The target, subunit IIA of an Escherichia PTS sugar transporter: MAIVERYGTIQQRKDLRAALEDYLYSHSRPISNLVTSHPLPSLASLLQKDFITLEVNIPKSWQDVIHQAASPLVKNGVIEPCYIDAIINKIINERPYIMLGEGVIIAHAGVDDGVNKIGFSLYRLPHQILINDYIYADIIITCATHNTQGHLRALSQLNNYLEERNGAQFIRDAVDKEMIVCALQYYS

The starting design, a 67-residue minibinder: LERRIRRLARILDYFGVEYLMDIMELPDGRIVHIIAVADEDSVVHLVTITDPDGNSEEEVFTLEREQ

Predicted starting complex, target first:
Amino acid sequence: MAIVERYGTIQQRKDLRAALEDYLYSHSRPISNLVTSHPLPSLASLLQKDFITLEVNIPKSWQDVIHQAASPLVKNGVIEPCYIDAIINKIINERPYIMLGEGVIIAHAGVDDGVNKIGFSLYRLPHQILINDYIYADIIITCATHNTQGHLRALSQLNNYLEERNGAQFIRDAVDKEMIVCALQYYS
Amino acid sequence: LERRIRRLARILDYFGVEYLMDIMELPDGRIVHIIAVADEDSVVHLVTITDPDGNSEEEVFTLEREQ
Repeated sequence: MAIVERYGTIQQRKDLRAALEDYLYSHSRPISNLVTSHPLPSLASLLQKDFITLEVNIPKSWQDVIHQAASPLVKNGVIEPCYIDAIINKIINERPYIMLGEGVIIAHAGVDDGVNKIGFSLYRLPHQILINDYIYADIIITCATHNTQGHLRALSQLNNYLEERNGAQFIRDAVDKEMIVCALQYYS
Repeated sequence: LERRIRRLARILDYFGVEYLMDIMELPDGRIVHIIAVADEDSVVHLVTITDPDGNSEEEVFTLEREQ
């Protein structure tokens, strides 16, 4: 009901469904290399070791936490420093519901706020802190995308990992970032 | 599975992404969840296929829109 209203006409929904049925029934198993255009990058391909920080000390402020969480993206040319300012301003001005689970948040700003390419970073604190007086977090994931669709595969995989794999607890218990990288590669 | 899909929809809402969600049951008992995100040129489909045993696989594919 609400889904049809959200996406448009019943005909557009029927055309999508028909295409998916043809794809699914034409293949006894999914064969990924028959779909056109460029495949979207996976979470495992984006969240490699250089983008993971297992922090041992709590930065002075939640703004410093956001800066430090995103800093690997600046170092690797994924974002400009102004993107971090845009994230902080969004949290201050909008107080968005950014929680993906207890203590896990995802931070982002707009496609035009200083993003050069698609990227993710993961930042773990030794315990939860209060972000702008409304959300507690000890795992901060920063997402950057320069287009409207490039991050969607990785977002879906992240969501699945956090829900289906008890991923947040695995991240909290990891003794090094290589354990996290291996887990994402194995489950991706 | 339903909780995972609702959470993904909320994430997309946070990102300001417009999407269509649908669910279908195939004749062989597989359950297909679809989230579709369209722009002017194409539709990206985030598809989760769950077999009757509860095992799931995920696919992302893009259909080009007509000129």

The site was largely helical. The binder's helix lay along target Leu155, Asn159 and Glu163 and reached a pocket lined by Ile106, His108, Cys143 and His151. Its four strands covered target Leu152 and a second patch around Tyr7, Leu16, Leu20 and Leu24. Every structure and binding outcome here was computed, and none was measured.

## Mutant 1

Met24Phe with Thr62Val left predicted binding essentially unchanged. In the first strand, Phe24 kept methionine's contact with target Arg17 and added Leu16. In the last strand, Val62 met target Pro39, whereas threonine had only grazed Val35 and Thr36. Small losses elsewhere may have offset these gains, and the starting design remained the baseline.

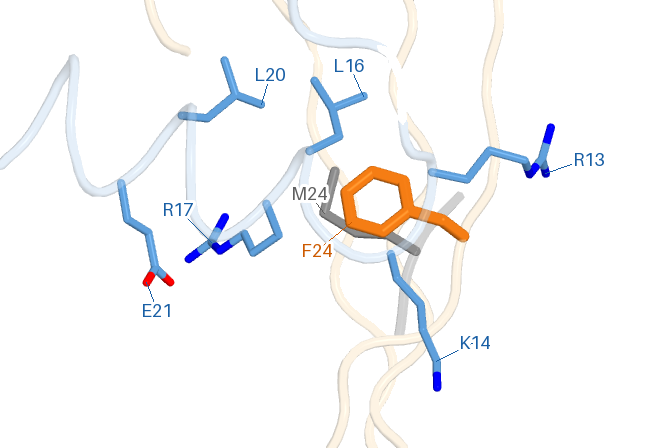
Met24Phe near target Leu16 and Arg17, with the old side chain gray, the new one orange and target residues blue. These views use one predicted model apiece and draw its polar contacts as dashes; the text goes by what most predictions agree on, which may be fewer bonds.

## Mutant 2

Arg4Phe, Tyr14Phe and Phe15His together made a far poorer predicted binder, which could not be placed reliably. All three sat in the helix. Arg4 had lain against target Asn160, Glu163 and Glu164, Tyr14 had hydrogen-bonded to the backbone of target Ile106, and Phe15 had occupied the pocket. A phenyl ring seems ill suited to Arg4's polar, acidic surroundings, but no swap was tested alone.

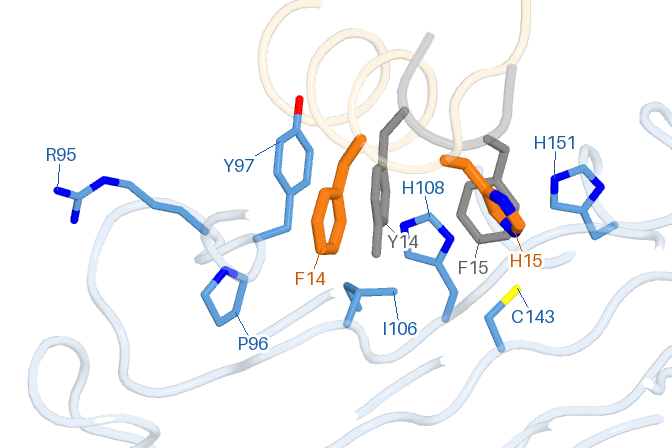
Tyr14Phe and Phe15His beside target Pro96, Ile106, His108, Cys143 and His151.

## Mutant 3

Predicted affinity was much lower with Leu12Tyr, Pro27Ser and Ile34Ala, and again no dependable pose emerged. The original residues had only brushed target Leu152, Tyr25 and Leu20, respectively, so lost contacts explain little. The swaps may instead have disturbed the binder's own fold.

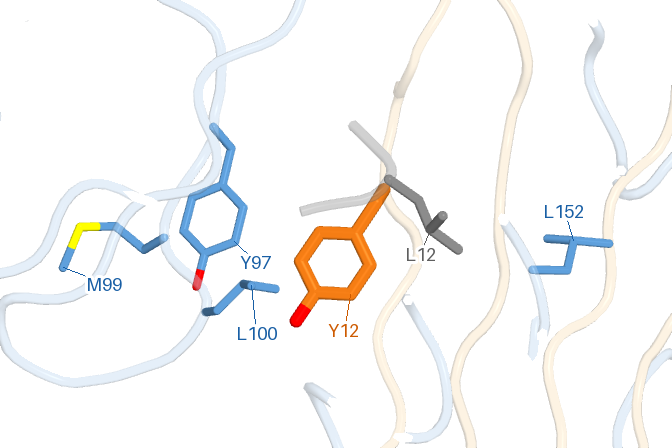
Leu12Tyr with target Tyr97, Met99, Leu100 and Leu152.

## Mutant 4

With Arg30Ile and Glu59Trp, predicted binding stayed about level. Ile30 gave up arginine's faint contact with target Leu24. Glu59 had no stable partner, while tryptophan spread over target Leu16, Arg17 and Leu20, a largely greasy surface suited to its ring. However, the binder shifted and traded other contacts, with no net benefit. The baseline stayed.

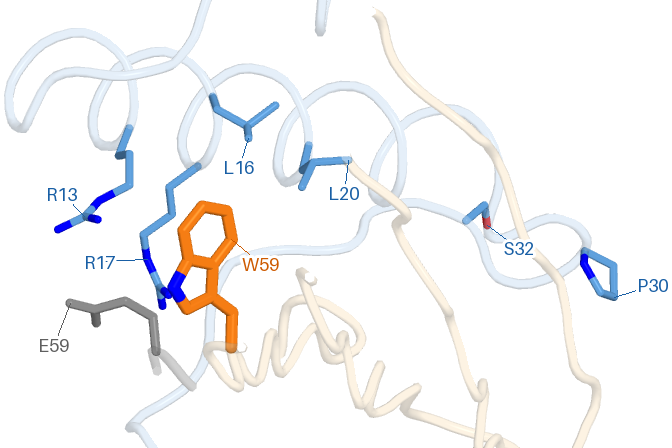
Glu59Trp with target Leu16, Arg17 and Leu20.

## Mutant 5

Asp22Tyr with His45Phe was computed to be highly unfavorable, leaving the binder's position uncertain. Asp22, in the first strand, had scarcely reached target Ile3, and His45, in the third, had rested against target Leu16. Both swaps replaced a polar side chain with a larger aromatic one. Crowding is possible, but the contacts do not settle the cause.

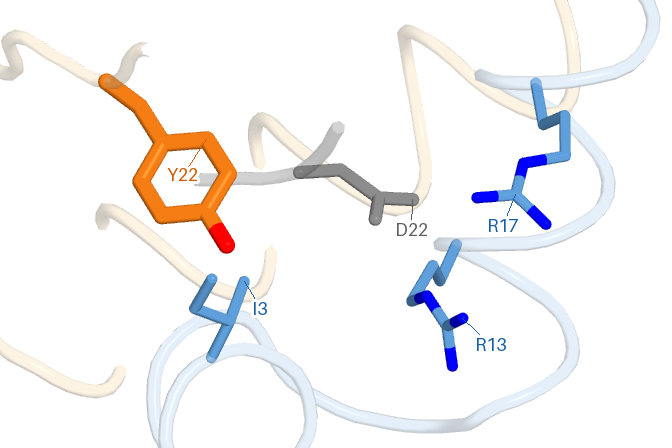
Asp22Tyr, laid onto the baseline's pose, near target Ile3, Arg13 and Arg17.

## Mutant 6

Ala36Leu and Leu46Tyr greatly reduced predicted binding. Both enlarged side chains in the central strands. Position 36 moved from target Tyr7 to Leu20. Tyr46 kept leucine's contact with target Leu152, hydrogen-bonded to its backbone and reached Ser156. Yet the binder moved, and its Leu8, Leu20 and Leu26 each lost a partner. The extra bulk probably prevented the sheet from seating as before.

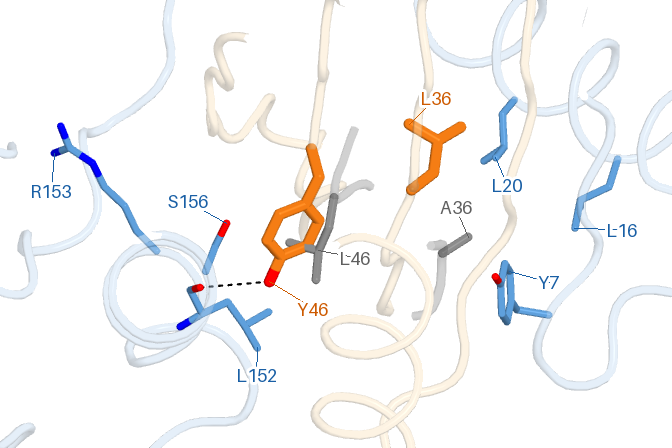
Leu46Tyr and Ala36Leu among target Tyr7, Leu20, Leu152 and Ser156.

## Mutant 7

Phe15Met, Ala38Pro and Glu58Thr improved predicted binding and became the new baseline. Met15 touched the same target residues as phenylalanine: Ile106, His108, Cys143, His151 and Leu155. Pro38 lost alanine's contact with target Tyr7, and Thr58 lost glutamate's hydrogen bond to target Asn160. Elsewhere, binder Leu8 reached target Leu155, Asp28 bonded to target Tyr25, and Tyr14 rearranged its hydrogen bonds. Flexible methionine may have let the helix settle differently, though the gain belongs to the three swaps together.

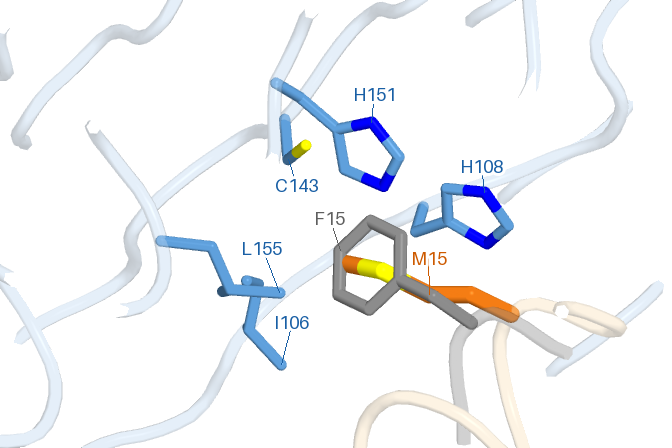
Phe15Met amid target Ile106, His108, Cys143, His151 and Leu155.

## Mutant 8

Predicted binding was far weaker after Val44Thr and His45Ile, both in the third strand. Threonine is about valine's size but more polar, and it kept target Gln149 and Leu152 while losing Leu40. Ile45 touched target Leu20 in place of Leu16. The binder shifted, and its Met15 lost target His151. A hydroxyl between leucines, or a branched side chain at 45, could have unsettled the fit.

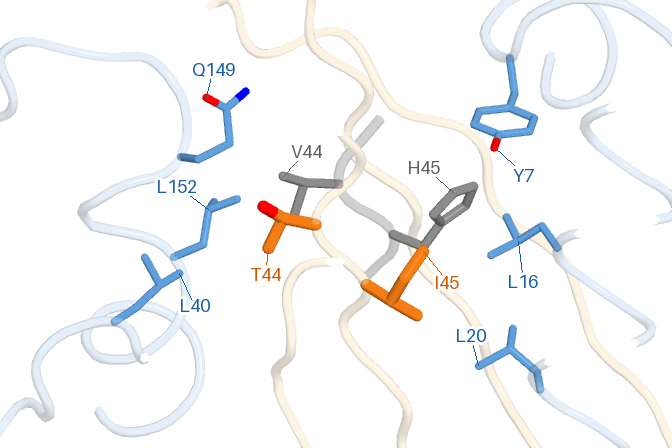
Val44Thr and His45Ile with target Leu16, Leu20, Leu40, Gln149 and Leu152.

## Mutant 9

Combining Arg4Ala, Val43Leu and Leu46Phe sharply lowered predicted affinity and left no trustworthy pose. Alanine could not reproduce Arg4's salt bridge to target Glu164 or its side-chain reach to Asn160. Val43 had been marginal, near target Gln12 and Gln149, while Leu46 had rested on target Leu152. Losing Arg4 and placing a ring at 46 had each featured in an earlier setback, so either could have contributed.

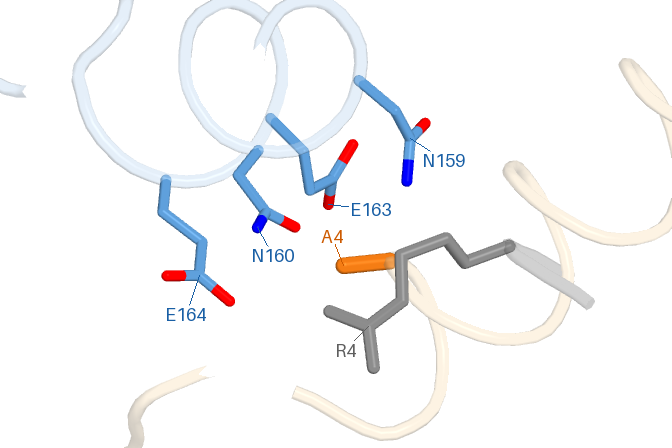
Arg4Ala opposite target Asn159, Asn160, Glu163 and Glu164.

## Mutant 10

The Glu2Leu and Leu63Pro mutant was a much poorer predicted binder. Position 2 had no lasting target contact in either form. Leu63, in the last strand, had nestled against target Leu16 and Leu34, whereas proline merely skimmed Val35 and Thr36. The pose changed, and binder Leu46 lost target Leu152. Proline is the likelier cause, since it removed a hydrophobic contact and lacks the backbone NH used in strand pairing.

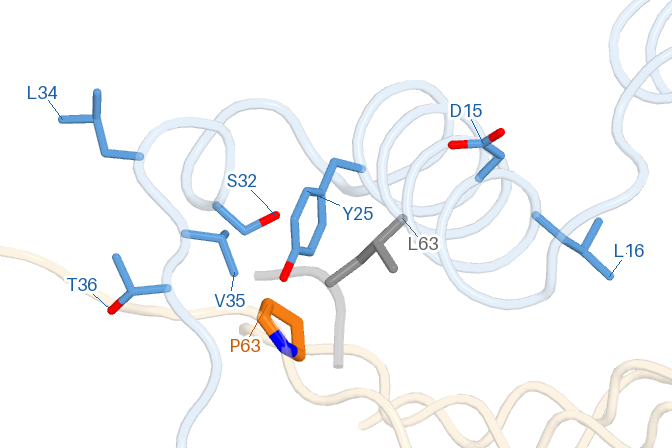
Leu63Pro near target Leu16, Leu34, Val35 and Thr36.

## Mutant 11

Arg7Ile, Asp28Asn and Glu57Asp weakened predicted binding. In the helix, Arg7 had formed a salt bridge with target Glu163 and hydrogen bonds to Leu100 and Asn159. Isoleucine retained only nonpolar contact with Leu100. Asn28, in a loop, lost the hydrogen bond to target Tyr25, and Asp57 lost a faint touch on target Tyr23 and Leu24. Removing arginine's polar network is the most plausible explanation, although that swap was not isolated.

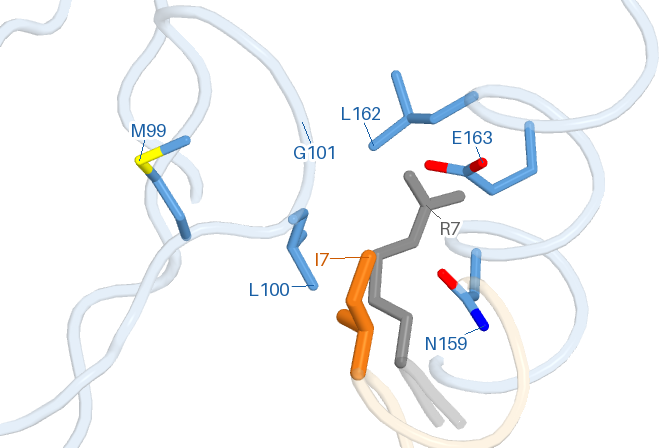
Arg7Ile beside target Leu100, Asn159 and Glu163.

## Mutant 12

Predicted binding was stronger with Leu20Tyr and Asp28Glu, and this pair joined the baseline. Binder Tyr20 kept leucine's contact with target Tyr7 and extended to Arg6, whose long side chain can lie along an aromatic ring. Further along that strand, binder Ile23 gained a backbone hydrogen bond to target Arg13, and Met24 added target Arg13 and Leu16. Glu28 lost the bond to target Tyr25, which was evidently dispensable. Better seating of the first strand may explain the gain.

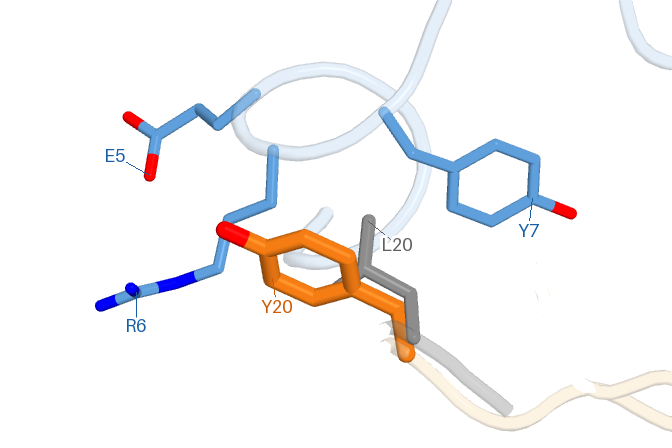
Leu20Tyr next to target Glu5, Arg6 and Tyr7.

## Mutant 13

Tyr14Leu with Thr62Val made little difference to predicted affinity, and the baseline was retained. Tyr14 had touched target Lys90, Pro96, Ile98, Ile106 and His108, with hydrogen bonds to Lys90 and His108, but leucine kept only Ile98. Val62 lay against target Thr36 and Leu40 in place of a backbone hydrogen bond to Thr36. The contacts do not readily explain the tie, which suggests that Tyr14 mattered less than its many neighbors implied.

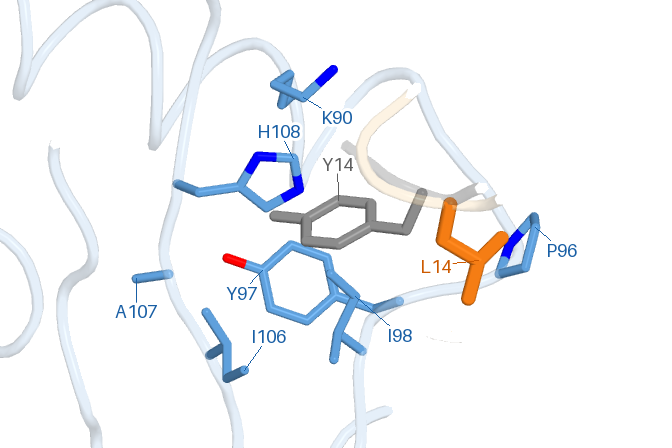
Tyr14Leu among target Lys90, Pro96, Ile98, Ile106 and His108.

## Mutant 14

Met15Gln and Tyr19Ala also left predicted binding about unchanged and were not carried forward. Gln15 lost target Ile106, Cys143 and Leu155, but stayed against His108 and hydrogen-bonded to His151. Loop position 19 had no consistent partner before or after. The pocket's histidines apparently let a flexible polar side chain compensate for lost hydrophobic contact.

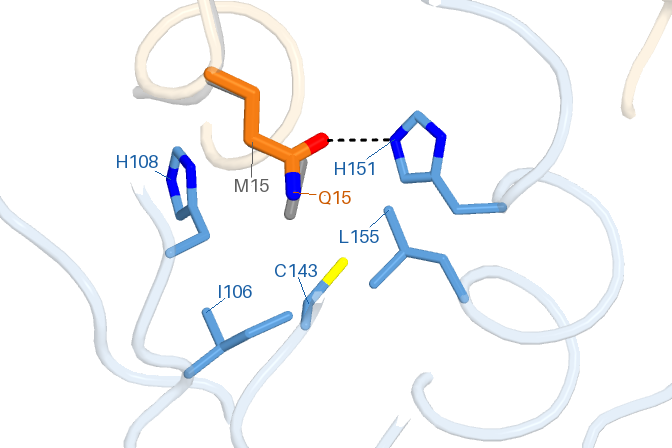
Met15Gln with target Ile106, His108, Cys143, His151 and Leu155.

## Mutant 15

Met24Val and Leu26Thr were computed to be strongly unfavorable. Met24 had spanned target Arg13, Leu16 and Arg17, and Leu26 had also touched Arg17. In the shifted complex, Val24 met target Val4 and Thr26 had no stable partner. Even the helix loosened, with binder Leu8 losing target Leu155 and Asn159. Since phenylalanine had been tolerated at 24, these short, branched side chains probably lacked the reach to hold the strand in place.

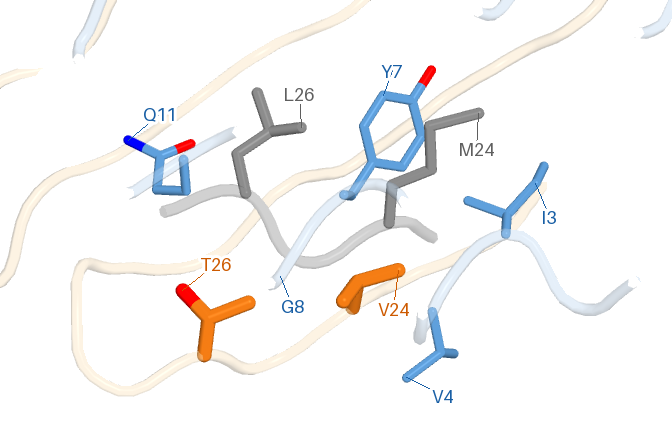
Met24Val and Leu26Thr, with the baseline laid onto the new pose, near target Ile3, Val4 and Tyr7.

## The resulting design

Mutant 12 was the best overall, a far better predicted binder than the start, with a confidently modelled interface. It carried Phe15Met, Leu20Tyr, Asp28Glu, Ala38Pro and Glu58Thr.

Its sequence: LERRIRRLARILDYMGVEYYMDIMELPEGRIVHIIAVPDEDSVVHLVTITDPDGNSETEVFTLEREQ

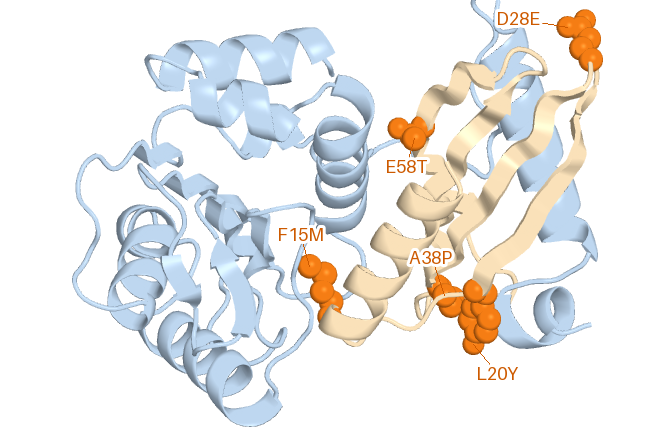
The final complex, with the target pale blue, the binder pale orange and side chains that differ from the start as orange spheres.

## What the predictions favor

Every mutant combined swaps, so these preferences are inferences. On the helix, the predictions favor arginines at binder positions 4 and 7, facing target Asn159, Glu163 and Glu164, with Leu8 and Ile11 covering target Leu155. The neighboring pocket appears more forgiving: methionine at binder position 15 featured in a gain, while glutamine there and leucine at 14 were each tolerated.

On the sheet, they favor an aromatic residue at binder position 20 against target Arg6 and Tyr7, and long hydrophobic side chains at 24 and 26 near target Arg17. Binder Val44 and Leu46 suit target Leu152 at their present size. Binder His45 and Leu63, both against target Leu16, are also worth keeping.

The predictions argue against removing either arginine, shortening positions 24 and 26, adding bulk at 36 and 46, or putting proline at 63. Added contacts did not ensure stronger predicted binding, and no mutant that shifted the pose improved it. They favor a binder whose helix and sheet can sit against the target together.